The target was the DNA mismatch repair protein MutT from Mycoplasmopsis felis.

Target sequence: MEDVFFEGQNGTKFKYRVSIIIKNKNKILIASDPWSNYWYLPGGKVNLSESINNAIKRELKEELDLDVKLIKKHWLVESSFFNEFNKKQYHELSIIASVIPKNKEIFEKQEIITNINGHKLTLKWININELNQINFHPKFLVSKLKRKLPENVEVFTDFN

Starting minibinder sequence: HYEPTDDQLRRVRRLLRALLAAQAAGDRARIRSLVEGMSFEDLGILLRMAAQKYAKIKGTEEPVFYDPVSDYSPEERVMMMEVGLTFLARPQ

The two are predicted to dock like this:
Amino acid sequence: MEDVFFEGQNGTKFKYRVSIIIKNKNKILIASDPWSNYWYLPGGKVNLSESINNAIKRELKEELDLDVKLIKKHWLVESSFFNEFNKKQYHELSIIASVIPKNKEIFEKQEIITNINGHKLTLKWININELNQINFHPKFLVSKLKRKLPENVEVFTDFN
Amino acid sequence: HYEPTDDQLRRVRRLLRALLAAQAAGDRARIRSLVEGMSFEDLGILLRMAAQKYAKIKGTEEPVFYDPVSDYSPEERVMMMEVGLTFLARPQ
């Protein structure tokens, strides 16, 4: 499988990903890994010739063995950031969507640990009102998740 | 937050000592060999330690790494560890 990837003449990398909101009442599922210093929404890179809905279904099936019955898209996030360690500039598009799972078993575990292709991931449920007490990204979602999610896709720009 | 086990911390500390010795000797082939031979989890812990040290030196928040270690090329992983060692080699 080949993800969407481009590198420009000056070495800038382009990324395209989905990020997935899964709610259980007033809680959401968040993820972290051994090298990150922050929590984030589960998701992953979009593959070439893959629709957003199929990327969401694939990522959730691969990481959580989770089937979904509804997908709603809420944000397109455009961002640019510099990685000091590989000295590369990034240009990223990210779709943030919410899903309704078919499987209720995911709600029964407070913490889930996965290890897929050497990538260890820890997932846990957190109360949305507690997101401001942890290092969660993207930051703009902390307040937005407390309110009704947009009915239509909104663009958010994070260039710095 | 990820919390390494005592066994992981011991292994990572041994790797760091070997990496710092190789850096001090200018032995880039040894650095490459160590990076290529370690698990992605151990490399991730080392890079996070480097990010923490970077933040202390610069007086900033820790840099955020938006990709898992496995998404970088082998050459990028070696370069990232080399950059990280410049921060980890500094005294507290």

All structures and binding outcomes described here were computed, not measured in experiments.

## Variant 1

The mutation p.Ala51Lys lengthened a residue in the binder's third helix that lay against target Phe85. Carrying it, the complex was predicted to be more stable than with the starting design. Lys51 kept that contact, packed against target Trp35 and hydrogen-bonded to its backbone, although binder Tyr72 lost touch with Trp35. Reaching both aromatic residues probably explained the gain. This variant became the incumbent, the best design so far and the parent of each new variant until bettered.

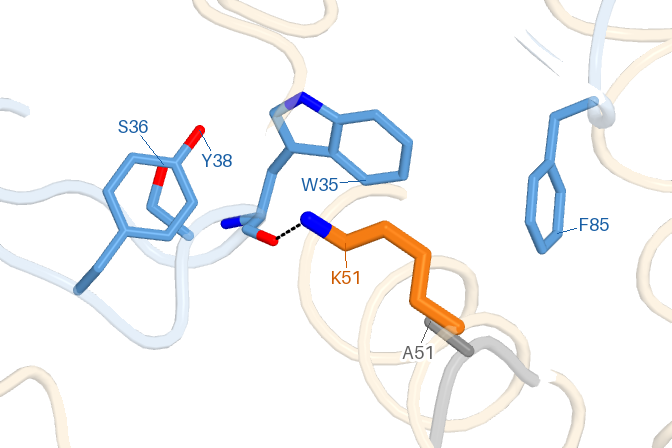
The site of p.Ala51Lys, with the old side chain in gray, the new one in orange, and target Trp35, Ser36, Tyr38 and Phe85 in blue. Each close-up shows one of several predicted models, with close polar atoms joined by dashes; the text counts only contacts that most of the models share.

## Variant 2

In the loop after the third helix, p.Asp67Val replaced an aspartate that formed a salt bridge with target Lys15 and a backbone hydrogen bond to target Trp35. The predicted outcome was a loss of binding relative to the incumbent. Val67 kept the backbone bond and leaned on target Phe81 and Tyr90, but these nonpolar contacts apparently could not repay the loss of the charge pair and of nearby hydrogen bonds to target Asn37 and Tyr38.

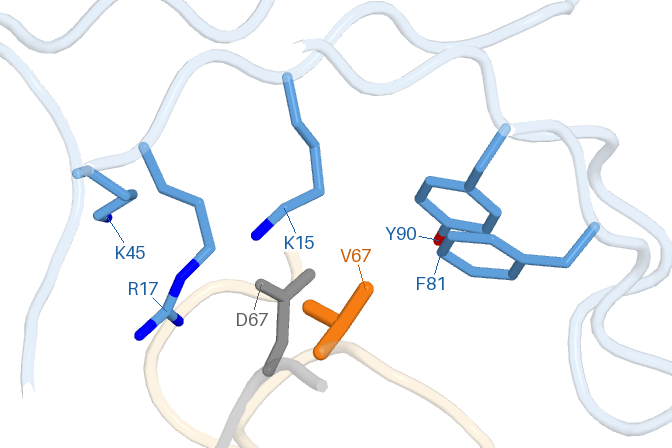
The site of p.Asp67Val, with target Lys15, Phe81 and Tyr90.

## Variant 3

At the binder's N terminus, p.His1Met replaced a histidine that touched target Asn37 and Trp39 and hydrogen-bonded to the former. With this mutation, the binder was predicted to grip the target better. Met1 kept both contacts without the hydrogen bond, and binder Tyr2 gained a backbone bond to target Ser32. The flexible, nonpolar side chain may have let the terminus settle more comfortably. This variant became the incumbent.

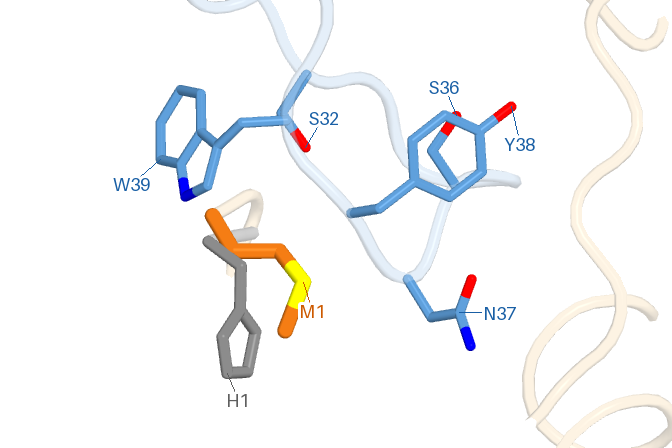
The site of p.His1Met, with target Ser32, Asn37 and Trp39.

## Variant 4

The mutation p.Asp67Thr put a neutral, polar residue in place of the aspartate paired with target Lys15. With it in place, predicted binding fell sharply. Thr67 hydrogen-bonded to Lys15 and retained the backbone bond to target Trp35. Since valine and threonine both fared worse than aspartate, the position probably needed the negative charge, though their shared branching near the backbone may also have strained the loop.

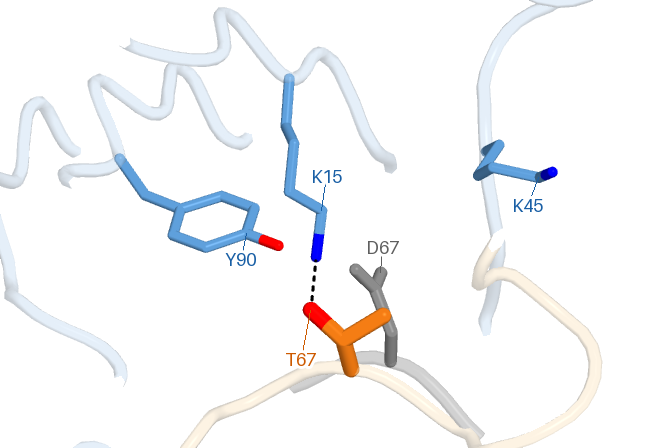
The site of p.Asp67Thr, with target Lys15, Lys45 and Tyr90.

## Variant 5

This variant combined p.Arg48Leu, p.Glu62Arg, p.Phe65Thr and p.Val83Gly. In the incumbent, Arg48 engaged target Trp35 and Ser36, Glu62 hydrogen-bonded to target Asn37, Phe65 nestled among target Trp35, Phe81, Asn83 and Phe85, and Val83 also touched Phe85. In the presence of these mutations, modelled binding appeared greatly diminished.

Leu48 touched only target Asn37, Arg62 found no lasting partner, Thr65 merely grazed target Tyr38, and Gly83 made a backbone hydrogen bond with target Phe85. Removing a ring from an aromatic cluster was a plausible cost, but no single mutation could be blamed.

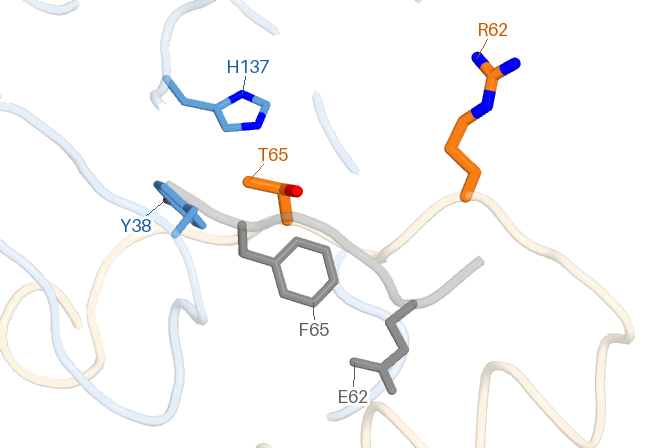
The sites of p.Phe65Thr and p.Glu62Arg, with target Tyr38 and His137 and the old binder overlaid on the new pose.

## Variant 6

In the third helix, p.Phe40Asp exchanged a ring resting on target Gly118 for a short acidic side chain. Carrying it, the modelled complex appeared less stable than the incumbent. Asp40 made no persistent contact with the target. Glycine leaves its backbone open for a flat ring to cover, a role that a small, strongly hydrated carboxylate probably could not fill.

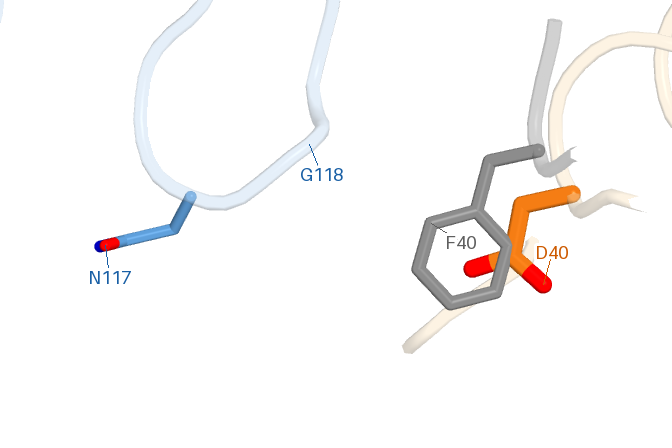
The site of p.Phe40Asp, with target Asn117 and Gly118.

## Variant 7

Here p.Tyr2Arg, p.Glu41Asp, p.Val83Phe and p.Phe87His came together. Binder Tyr2 had contacted target Ser32, Asp33, Pro34 and Lys120, and binder Glu41 had formed a salt bridge with that lysine. Binder Val83 and Phe87 had both touched target Phe85. The computed outcome was a loss of binding.

Arg2 brought a positive charge close to target Lys120, while Asp41 no longer paired with it. Phe83 spread across target Glu84, Phe85 and Lys87, but His87 had no stable contact. Poorer charge matching around the lysine may have contributed, although the effects could not be separated.

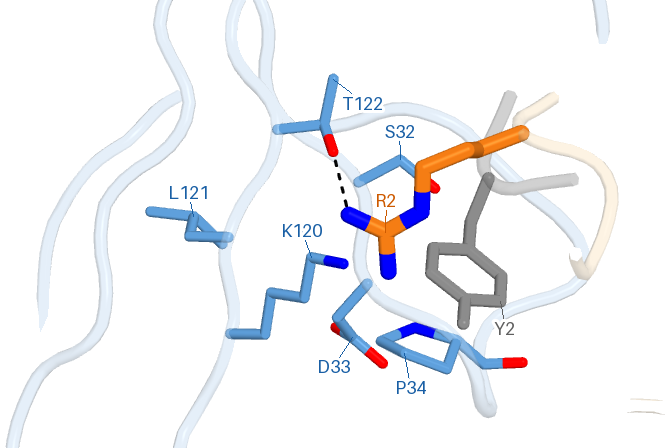
The site of p.Tyr2Arg, with target Ser32, Asp33, Pro34 and Lys120.

## Variant 8

The loop mutation p.Glu62Met removed a glutamate that hydrogen-bonded to target Asn37. With it, the binder was predicted to grip the target about as well as before. Met62 lay instead against target Glu84 and Phe85, while binder Phe87 lost its contact with Phe85. New packing seemed to balance what was given up, and the incumbent was retained.

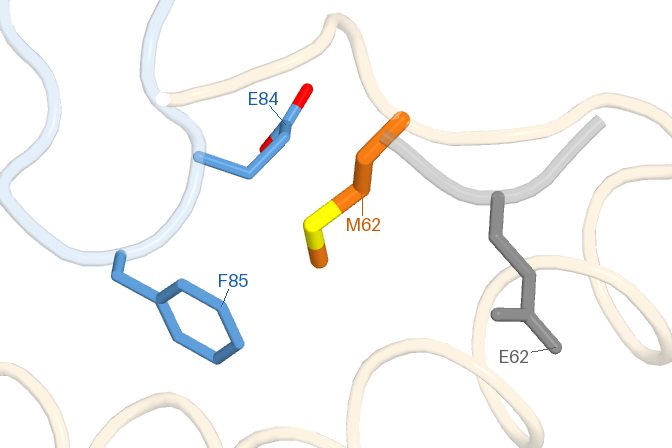
The site of p.Glu62Met, with target Glu84 and Phe85 and the old binder overlaid on the new pose.

## Variant 9

The mutation p.Leu47Asp introduced a charge where the third helix pressed against target Trp35. With it in place, predicted binding fell steeply. Asp47 only brushed target Trp35 and Phe85, and binder Lys51 and Phe65 also lost their packing against the tryptophan. A carboxylate is costly to strip of water, and here it probably unsettled a whole hydrophobic cluster.

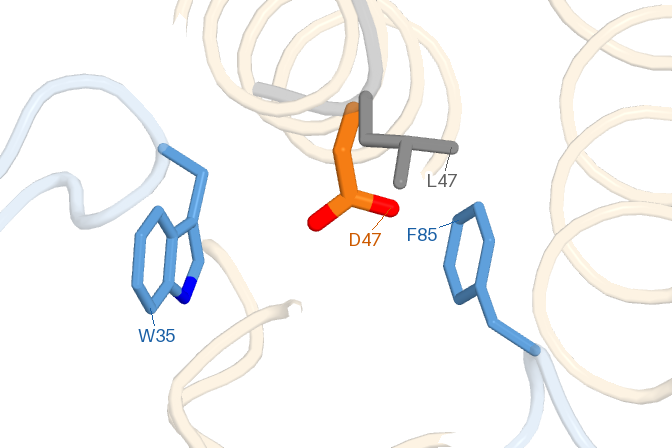
The site of p.Leu47Asp, with target Trp35 and Phe85.

## Variant 10

The mutation p.Arg48Lys preserved the charge of a helix residue that lay against target Trp35 and hydrogen-bonded to the backbone of target Ser36. In its presence, computed binding appeared diminished. Lys48 touched target Ser36 and Asn37 but made neither of the original interactions. Arginine's broad guanidinium group, with its several hydrogen-bond donors, apparently offered something that charge alone did not.

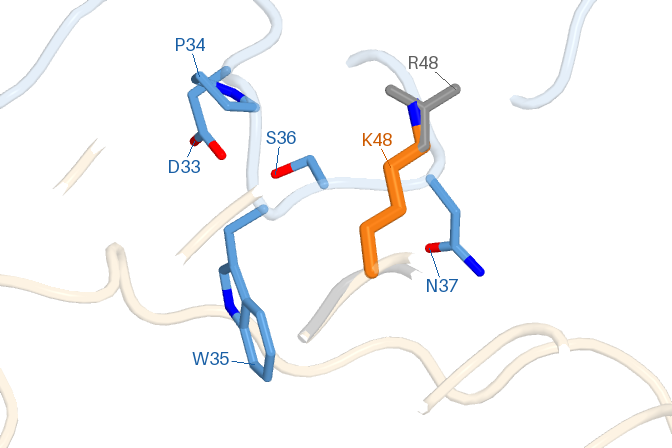
The site of p.Arg48Lys, with target Trp35, Ser36 and Asn37.

## Variant 11

This variant joined p.Met1His, p.Lys51Arg, p.Glu62Asp and p.Val64Ser. Met1 had touched target Asn37 and Trp39, Lys51 had bridged target Trp35 and Phe85, Glu62 had bonded to target Asn37, and Val64 had rested on target Tyr38 and His137. Carrying all four mutations, the complex was predicted to be less stable than the incumbent.

His1 and Asp62 scarcely reached the target, and Ser64 traded packing for a backbone bond to target Tyr38. Arg51 still hydrogen-bonded to target Trp35 but no longer packed against it, and neither did binder Leu47 or Phe65. Thinner packing at several sites was the likely cause.

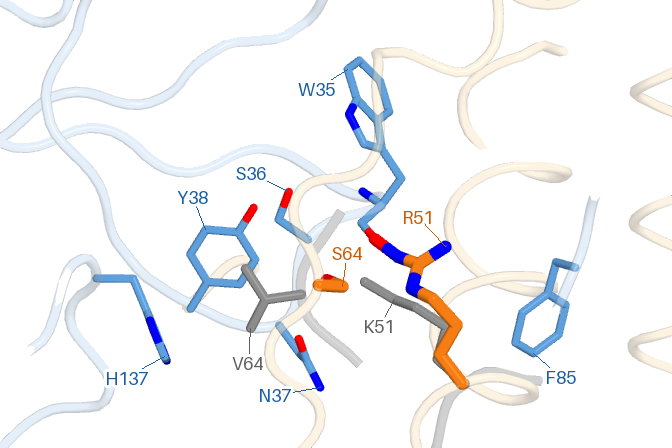
The sites of p.Lys51Arg and p.Val64Ser, with target Trp35, Tyr38, Phe85 and His137.

## Variant 12

The mutation p.Phe40Gln replaced the ring over target Gly118 with a neutral amide. The predicted outcome was a loss of binding, even though Gln40 still touched the glycine. Together with the aspartate result, this suggested that the position favored a large nonpolar surface and that simply reaching the target was insufficient.

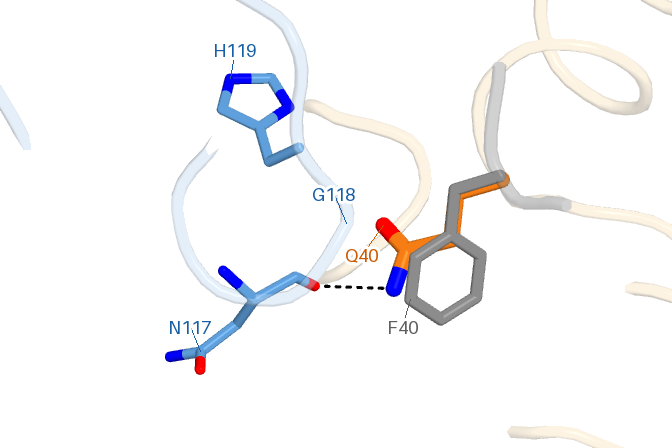
The site of p.Phe40Gln, with target Asn117, Gly118 and His119.

## Variant 13

The mutations p.Ile45Thr, p.Tyr54Phe, p.Phe65Leu and p.Val83Phe were made together. Ile45 had grazed target Pro34, Tyr54 had hydrogen-bonded to target Glu84, Phe65 had sat among target Trp35, Phe81, Asn83 and Phe85, and Val83 had also touched Phe85. With this set, the binder was predicted to grip the target worse.

Thr45 remained peripheral, and Phe83 added a contact with target Lys87. Phe54 packed against target Glu84 and Phe85 but lacked the hydroxyl for a hydrogen bond. Leu65 lost target Phe81, and its backbone bond moved from target Tyr38 to Asn83. The changes at 54 or 65 might have been responsible, but neither was tested alone.

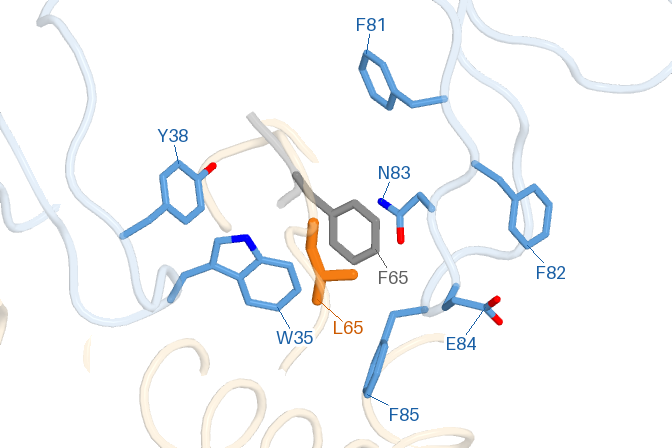
The site of p.Phe65Leu, with target Trp35, Tyr38, Phe81, Asn83 and Phe85.

## Variant 14

The mutation p.Tyr2His shrank a residue that lay across target Asp33, Pro34 and Lys120 and made a backbone bond to target Ser32. With it in place, modelled binding fell. His2 gave up all those contacts and touched target Thr122 instead. Aromatic rings stack well on proline, and the smaller, more polar imidazole was probably a poorer fit for that surface.

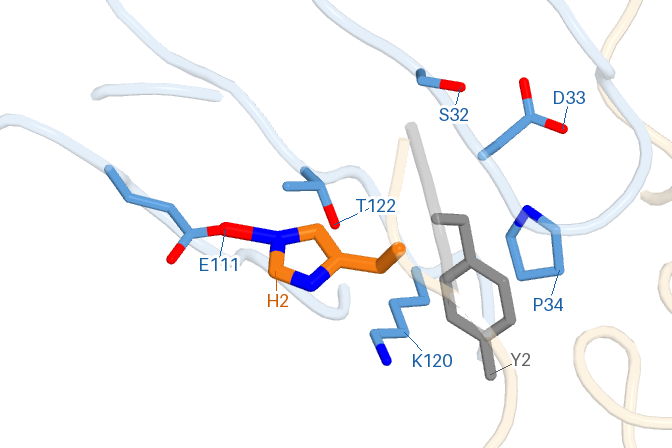
The site of p.Tyr2His, with target Ser32, Pro34, Lys120 and Thr122.

## Variant 15

Tested alone, p.Lys51Arg altered the residue spanning target Trp35 and Phe85. In its presence, predicted binding was diminished. Arg51 kept the Phe85 contact and the bond to the Trp35 backbone but ceased to pack against the tryptophan, as did binder Leu47 and Met80. This echoed variant 11 and suggested that the bulkier head group disturbed a site that suited the slimmer lysine.

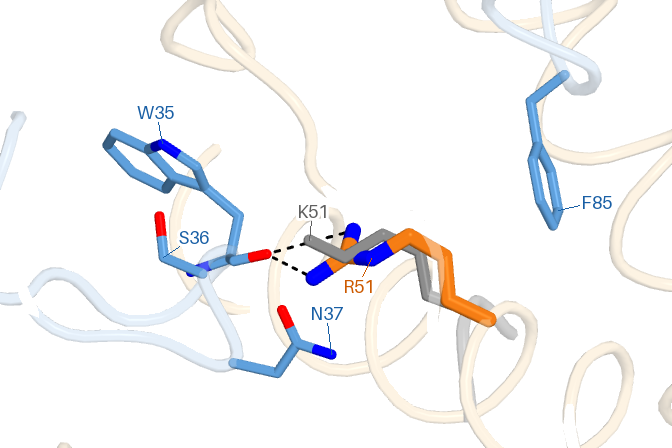
The site of p.Lys51Arg, with target Trp35, Ser36, Asn37 and Phe85.

## Variant 16

The mutation p.Ser70Thr added a methyl group to a loop residue in only glancing contact with target His119. Carrying it, the modelled complex appeared more stable than the incumbent. Thr70 packed against the histidine, and binder Tyr66 took over contacts with target Trp35 and Asn83 from binder Phe65. The benefit may have come from the added packing or from the shift in the loop. This variant became the incumbent.

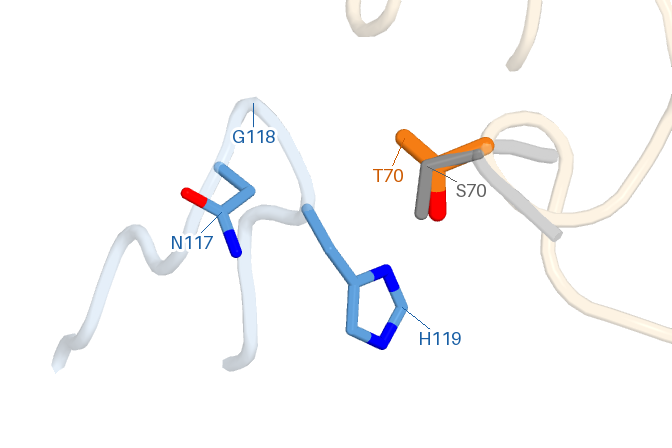
The site of p.Ser70Thr, with target Asn117, Gly118 and His119.

## Variant 17

The mutation p.Tyr66Arg replaced a loop residue that touched target Trp35, Phe81, Asn83 and Phe85 and hydrogen-bonded to the backbone of target Glu84. The computed outcome was a loss of binding. Arg66 lay against target Tyr38 and Tyr40 and made backbone bonds to target Trp35 and Tyr38, but its charge sat near target Arg17. Binder Leu47 and Lys51 also lost their packing against Trp35. Charge repulsion and the disturbed helix contacts were likely causes.

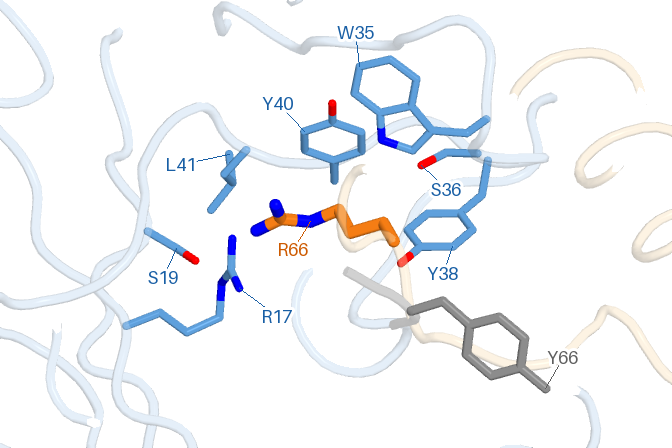
The site of p.Tyr66Arg, with target Arg17, Trp35, Tyr38 and Tyr40.

## Variant 18

This variant combined p.Phe65Tyr, p.Tyr66Gly, p.Val69Asp and p.Glu76Asp. In the incumbent, Phe65 packed against target Phe81, His137 and Pro138, Tyr66 lay among target Trp35, Phe81, Asn83 and Phe85, and Val69 touched target Trp35. Glu76, in the fourth helix, paired with target Lys13 and hydrogen-bonded to target Asn86. With these mutations, the binder was predicted to grip the target better.

Tyr65 lay against target Tyr38, Phe81 and His137 and hydrogen-bonded to the histidine, while Gly66 made little contact. Asp69 hydrogen-bonded to target His119, Asp76 formed a salt bridge with target Lys88, and binder Phe40 moved from target Gly118 onto Trp35. Glycine may have freed the loop to make new polar contacts, but the gain could be credited only to the set. All four mutations were kept.

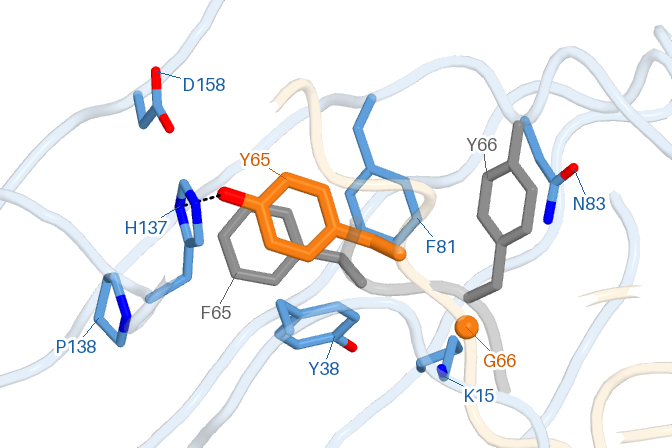
The sites of p.Phe65Tyr and p.Tyr66Gly, with target Tyr38, Phe81, Asn83 and His137.

## What the predictions favored

Variant 18 was the best design overall, with predicted binding far better than that of the start. It carried p.His1Met, p.Ala51Lys, p.Phe65Tyr, p.Tyr66Gly, p.Val69Asp, p.Ser70Thr and p.Glu76Asp, and its interface was modelled with confidence.

Final sequence: MYEPTDDQLRRVRRLLRALLAAQAAGDRARIRSLVEGMSFEDLGILLRMAKQKYAKIKGTEEPVYGDPDTDYSPEDRVMMMEVGLTFLARPQ

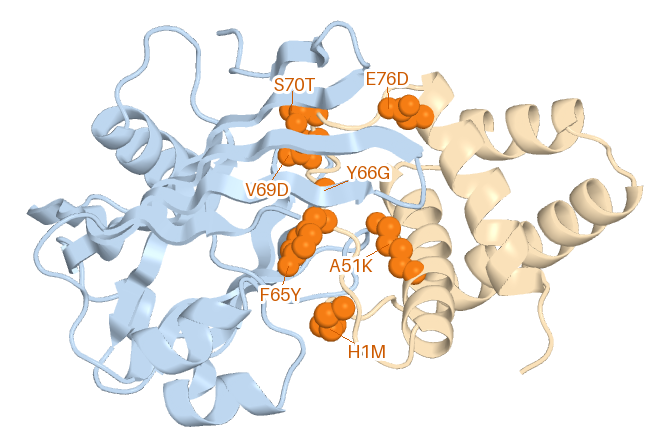
The whole final complex, with the target in pale blue, the binder in pale orange and side chains that differ from the start as orange spheres.

The predictions favored a binder that enclosed two aromatic residues in the target's loops. Target Trp35 was surrounded by binder Phe40, Leu43, Leu47, Arg48, Pro68, Tyr72 and Arg77. Target Phe85 was covered by binder Ala50, Lys51, Tyr54, Val64, Met80, Val83 and Phe87. Two long basic side chains also hydrogen-bonded to the target backbone, and they were not interchangeable: position 48 preferred arginine and position 51 lysine.

Around this core, the models favored methionine at binder position 1, tyrosine at 2 against target Pro34, and threonine over serine at 70. They also preferred aspartate at 67, facing the basic patch of target Lys15, Arg17 and Lys45, where it finally paired with Arg17. Binder Tyr65, Gly66, Asp69 and Asp76 were supported only as a group, while position 62 tolerated methionine.

The changes to avoid, according to the predictions, were a charge in place of binder Leu47, polar replacements for Phe40, a smaller ring at position 2, loss of the acid at 67, and a positive charge at 66 beside target Arg17.